Designing a minibinder against L-2-amino-thiazoline-4-carboxylic acid hydrolase

A helical surface that mixes aliphatic and aromatic side chains with arginine, lysine and histidine poses a double problem: a binder must cover the nonpolar patches without stranding polar groups away from water. Such was the site on L-2-amino-thiazoline-4-carboxylic acid hydrolase from Vibrionaceae. All structures here were predicted, and each outcome came from comparing modelled interfaces, not from measurement.

Target sequence: MRVNLFAHALHFSMSSAQKHAWLRPVVRAVNKGLIRLAYRTYQQHGERGWEAFWIPAFTKYGQLRANYIARVMKIDPSCPRSIGRYHDFEDPVFGVTGHWERNEYLDPVRVETSCPACDQLMALTKGQGCGSFCRNIILAMELNTGTSLNRDYYVEVESLLTEGDETCRFIHKIKCKFDQQKA

Starting binder: MSDDDDDDLSKAFKKAESKLESIIEVFVKNYEDGSSVDVDEAFILFFIAFFAAFAALVKIISKKKK

Predicted complex (target, then binder):
Amino acid sequence: MRVNLFAHALHFSMSSAQKHAWLRPVVRAVNKGLIRLAYRTYQQHGERGWEAFWIPAFTKYGQLRANYIARVMKIDPSCPRSIGRYHDFEDPVFGVTGHWERNEYLDPVRVETSCPACDQLMALTKGQGCGSFCRNIILAMELNTGTSLNRDYYVEVESLLTEGDETCRFIHKIKCKFDQQKA
Amino acid sequence: MSDDDDDDLSKAFKKAESKLESIIEVFVKNYEDGSSVDVDEAFILFFIAFFAAFAALVKIISKKKK
Repeated sequence: MRVNLFAHALHFSMSSAQKHAWLRPVVRAVNKGLIRLAYRTYQQHGERGWEAFWIPAFTKYGQLRANYIARVMKIDPSCPRSIGRYHDFEDPVFGVTGHWERNEYLDPVRVETSCPACDQLMALTKGQGCGSFCRNIILAMELNTGTSLNRDYYVEVESLLTEGDETCRFIHKIKCKFDQQKA
Repeated sequence: MSDDDDDDLSKAFKKAESKLESIIEVFVKNYEDGSSVDVDEAFILFFIAFFAAFAALVKIISKKKK
């Protein structure tokens, strides 16, 4: 399959929405429709419906966006905070409000205080929330972006807006293979 | 974006949504029958639906900005 052609078209569309703010409502409207359809898939088929289409599609999207964003954002793949710049690149286009913190272990933590996807899921679920969307679909996308740049990268979910928490908190980490090698 | 623009945008997205929904049902049926998921095919079909919706919405918005 010629997936690279579609990756280039997607990169162009996202780059255009970064540059031309009037395109952002269009991207957000399309994304709103995609989330509604993903939720309908869940209603009809449960998580197996997501496994059949949505998780694979978002996994591939996460992989395909990685090198483009790394080039534009000058990502250092040895640094989990630098890898996290895919948030800094895309979140403004989708209307996600967030910032970065450090936890007590100095790990970079992405903190999202407002997320249109989470707002929509709360509305679609009549306040019940849908943390499994974030834990399964969004995390698959994020993990596959990061591991495309560094195979030891991973993300831990600490809290989620769509689980009733005050923020989403994602801890960005690199697996430590040689920390115990002798000084 | 006005309320009138919302109606036109909704119509354009509904066409792409309907096509993608049909594709998703085929994927679900195959997955339930034990077939593995072709990740590249899932992305390509997802992207074709996204691009069709995106292009239609841009066209509608561009016409109304006159």

The 66-residue binder met the target through two helices and their connecting loop. Each trial applied mutations to the incumbent, the best design so far, and was judged against it.

In trial 1, V28L+V37Y was disfavored by the calculation. In the first helix, Val28 had touched target His45 and Ala52, whereas leucine kept only His45. In the loop, Val37 had rested on target Ala52 and Pro56, but tyrosine found no lasting partner. The larger residues thus covered less of this patch.

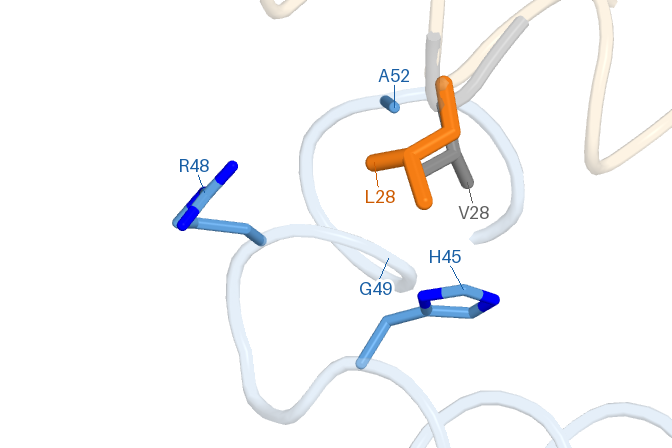
V28L near target His45 and Ala52, with the old side chain gray, the new one orange and target residues blue. Throughout, dashed lines are the polar contacts of just the one model drawn; some don't hold up in repeat predictions, and the text doesn't count them.

Trial 2, E17L+I24F, was computed to be unfavorable. Leucine at 17 in the first helix retained target Leu37 but gave up glutamate's salt bridges to target Arg36 and Arg40. Phenylalanine at 24 met the same target residues as isoleucine: Leu37, Phe53 and Trp54. Neither mutation gained a partner to offset the lost ion pairs.

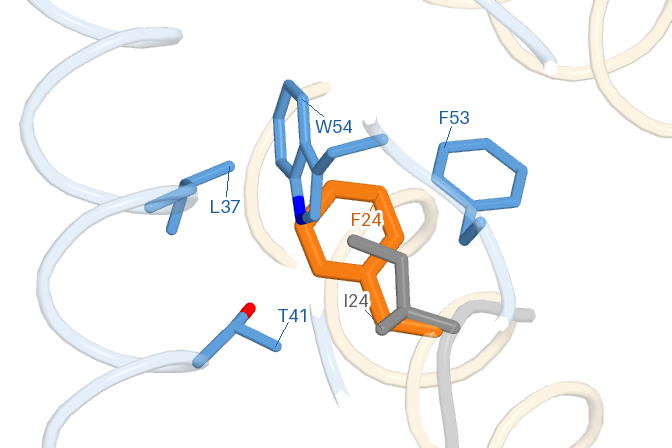
I24F beside target Leu37, Phe53 and Trp54.

The calculation disfavored trial 3, A42F+F54I, both in the second helix. Ala42 had fitted against target Phe53 and Ala57, yet phenylalanine only grazed Phe53, suggesting too little room for a ring. Isoleucine at 54 kept target Val26 and exchanged Val27 for Val30.

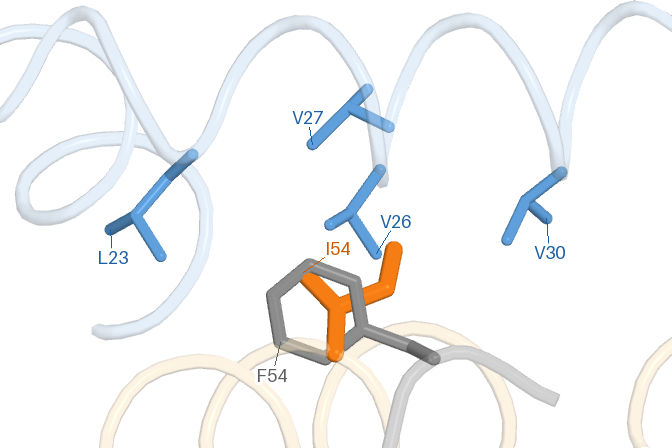
F54I among target Val26, Val27 and Val30.

V28R+D38H, trial 4, was computed to be unfavorable. Arginine hydrogen-bonded to target His45 but lost Ala52, while binder Glu25 lost its own hold on His45. The new bond therefore seemed merely to replace an existing one. Loop position 38 made no stable target contact with either residue.

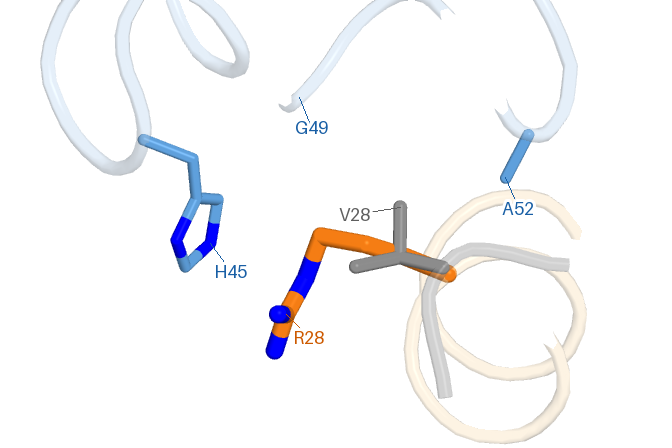
V28R with target His45, Gly49 and Ala52.

Trial 5, I24V+F50I, was favored by the calculation and became the incumbent. Valine at 24 stayed on target Phe53 and Trp54, trading Leu37 for Thr41. In the second helix, isoleucine at 50 kept target Val30 and added Leu34. Smaller branched side chains may have let the helices seat better, although neither mutation could be credited alone.

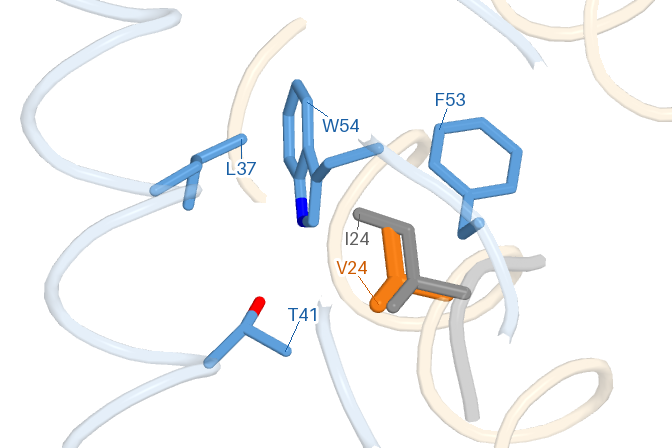
I24V beside target Leu37, Thr41, Phe53 and Trp54.

For trial 6, V28F+L57I was computed to be about neutral, and the incumbent stayed. Val28 by then touched only target His45, while phenylalanine also reached Arg48, Gly49 and Ala52. Binder Glu32 gained a salt bridge to target Arg48, and position 57 stayed on target Val26. The added contacts did not explain the unchanged outcome.

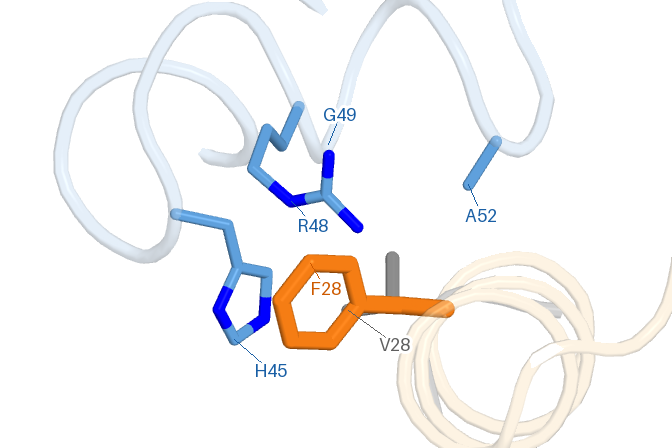
V28F against target His45, Arg48, Gly49 and Ala52.

Trial 7, E25Q+A42N, was strongly disfavored by the calculation. Glutamine at 25 preserved glutamate's hydrogen bond to target His45 and added one to Gln44. Asparagine at 42 kept target Phe53, bonded to the Ala52 backbone and met Pro56, which binder Val39 lost. Burying an amide in alanine's nonpolar niche may have cost more than the new bonds repaid.

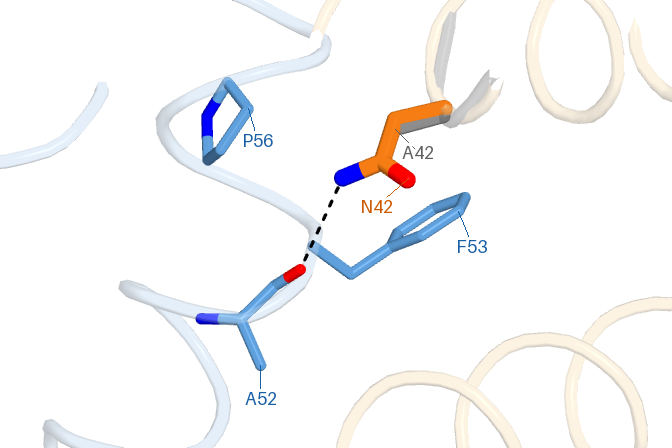
A42N near target Ala52, Phe53 and Pro56.

D38N+F46I was computed to be unfavorable in trial 8. Position 38 again had no steady partner. In the second helix, Phe46 had nestled among target Leu34, Phe53, Trp54, Ala57 and Phe58, and isoleucine fell short of Phe58. This aromatic pocket probably needed the reach of a ring.

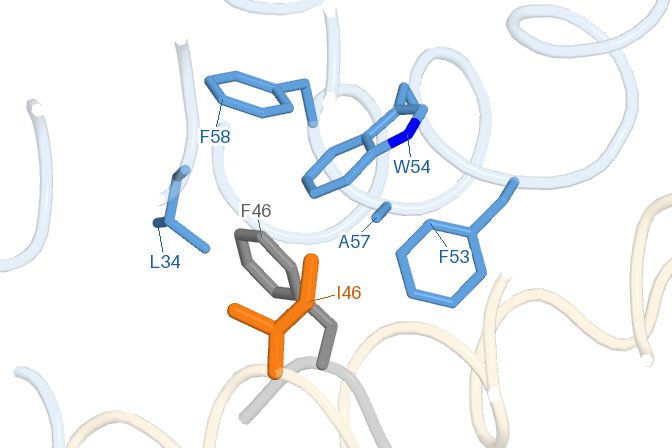
F46I among target Leu34, Phe53, Trp54, Ala57 and Phe58.

The calculation disfavored F47H+A53K in trial 9. Binder Phe47 had covered target Phe6, Ala9 and Leu10. Histidine lost Ala9, though it bonded to the Phe6 backbone. Lysine at 53 leaned on target Val30, which alanine had only brushed. Both mutations brought polar groups to greasy surfaces, a plausible source of the penalty.

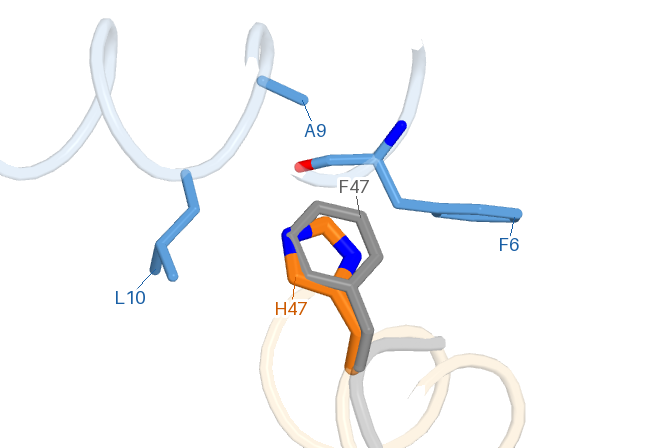
F47H facing target Phe6, Ala9 and Leu10.

Trial 10, V28S+D40V, was computed to be strongly unfavorable. The variant could not be placed on the target with confidence, so its contacts were unknown. The mutations removed the valine that lay against target His45 and the second-helix aspartate that paired with target Lys60. Either loss might have mattered.

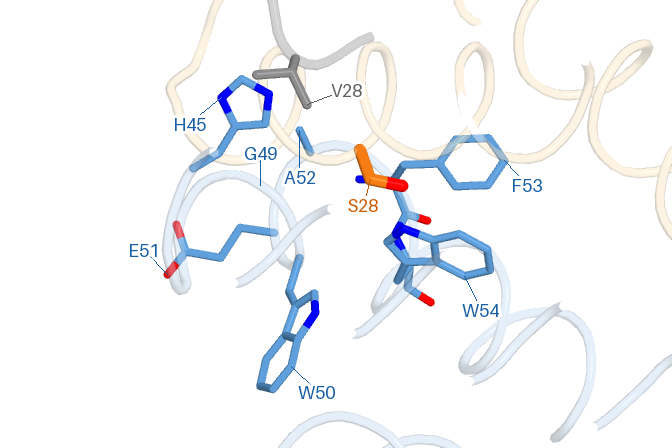
V28S, laid onto the incumbent's pose, near target His45, Gly49 and Ala52.

In trial 11, the calculation strongly disfavored E25D+V37H. Aspartate, one methylene shorter than glutamate, still hydrogen-bonded to target His45 but no longer packed against it. Histidine at 37 hardly met target Ala52 and lost Pro56. Like tyrosine, it seemed a poor substitute for the compact loop valine.

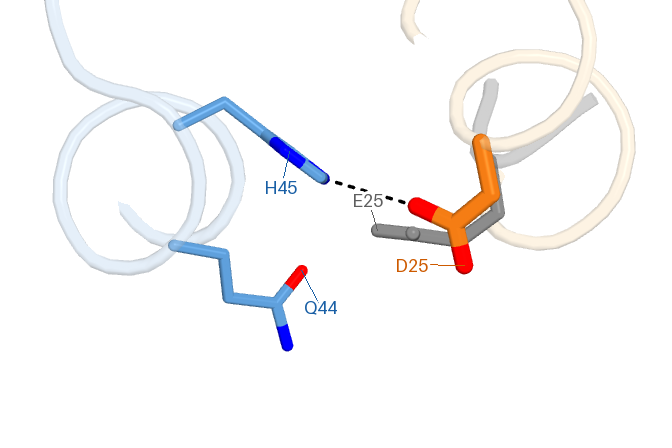
E25D beside target Gln44 and His45.

Trial 12, V24I+V37N, was computed to be highly unfavorable. Restoring isoleucine at 24 kept target Phe53 and Trp54 but lost Thr41. Asparagine at 37 lost target Pro56 and only skimmed Ala52. Since tyrosine and histidine had also given up this packing, the loop mutation was a likely contributor.

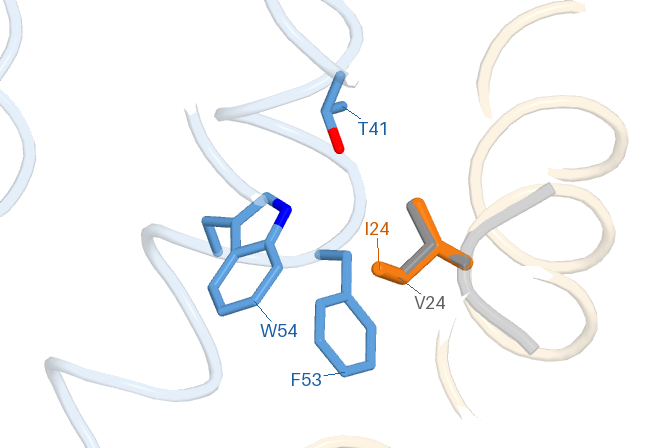
V24I with target Thr41, Phe53 and Trp54.

F27W+F43N, trial 13, was heavily disfavored by the calculation. Tryptophan at 27 in the first helix stayed on target Phe53 and added a hydrogen bond to the Ala52 backbone. In the second helix, Phe43 had spanned target Phe6, Lys60, Tyr61 and Leu64, of which asparagine retained only Lys60. The small amide presumably left much of that surface uncovered.

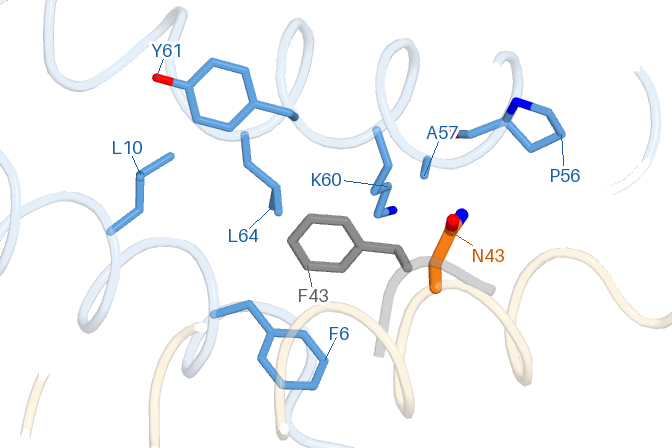
F43N near target Phe6, Lys60, Tyr61 and Leu64.

In trial 14, F43L+V58Y was computed to be strongly unfavorable. Leucine at 43 touched only target Ala57 and Lys60, and binder Phe46 slipped away from target Ala57 and Phe58. Position 58, late in the second helix, barely reached target Trp22 with either residue. Together with trial 13, this suggested that position 43 needed a broad ring, beyond simple hydrophobicity.

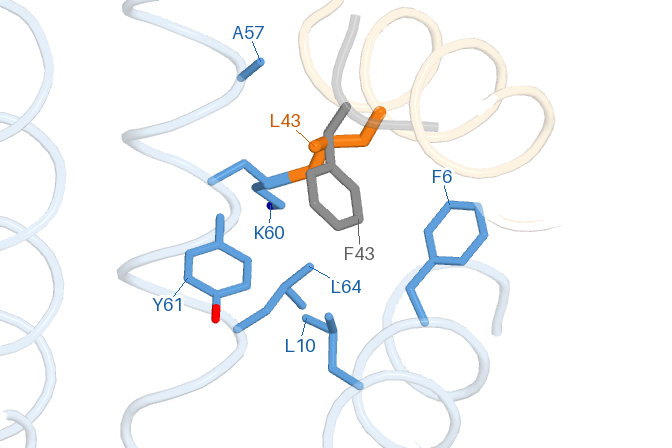
F43L near target Ala57, Lys60, Tyr61 and Leu64.

The calculation strongly disfavored trial 15, E17R+L20P. Arginine at 17 lost glutamate's contacts with target Arg36, Leu37 and Arg40, plausibly through repulsion between like charges. Leu20 had lain against target Leu37, Phe53 and Trp54, whereas proline scarcely reached Leu37. Lacking a backbone NH, proline may also have distorted the first helix.

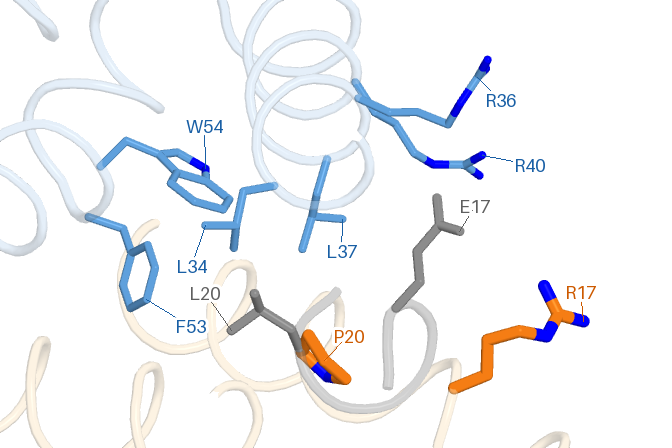
L20P and E17R near target Arg36, Leu37, Arg40, Phe53 and Trp54.

In trial 16, E17F+V39S was computed to be favorable and replaced the incumbent. Phenylalanine at 17 abandoned the salt bridges and settled on target Val30, Gly33 and Leu34. Serine at 39, early in the second helix, kept target Pro56 but lost Lys60, while binder Ala42 and Ile48 regained target Ala57 and Phe6, respectively. The ring perhaps repaid the lost ion pairs by covering a patch that leucine and arginine had missed, though serine's share could not be separated.

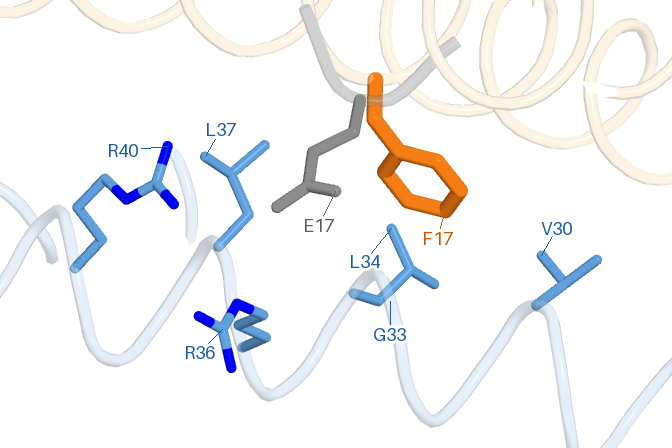
E17F with target Val30, Gly33, Leu34, Arg36 and Arg40.

The overall best design carried E17F+I24V+V39S+F50I. The calculation favored it by a wide margin over the start and predicted its interface with confidence.

Final binder: MSDDDDDDLSKAFKKAFSKLESIVEVFVKNYEDGSSVDSDEAFILFFIAIFAAFAALVKIISKKKK

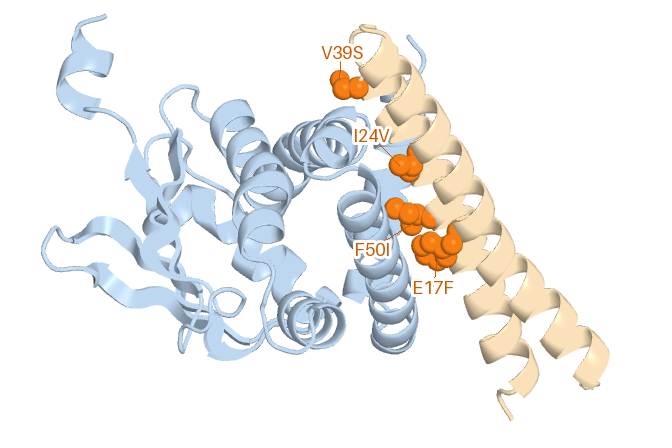
The final complex, with the target pale blue, the binder pale orange and side chains that differ from the start as orange spheres.

The predictions favored a nonpolar core carried by aromatic rings: binder Phe43 on target Tyr61 and Leu64, Phe46 in the pocket lined by target Phe53, Trp54 and Phe58, and Phe47 on target Phe6 and Leu10. The target's Val30 and Leu34 patch suited phenylalanine at binder position 17 and isoleucine at 50. Compact residues were preferred at binder positions 24, 37 and 42, namely valine, valine and alanine, with leucine at 20. At the rim, the favored design kept binder Glu21, Glu25 and Asp40 facing target Arg40, His45 and Lys60, respectively.

Because mutations came in pairs, these preferences remained inferences. The predictions argued against shrinking the rings at binder positions 43 and 46, putting polar groups at 37, 42 or 47, placing positive charge beside the target's arginines, or introducing proline into the first helix. They gave no reason to sacrifice nonpolar packing for an extra hydrogen bond.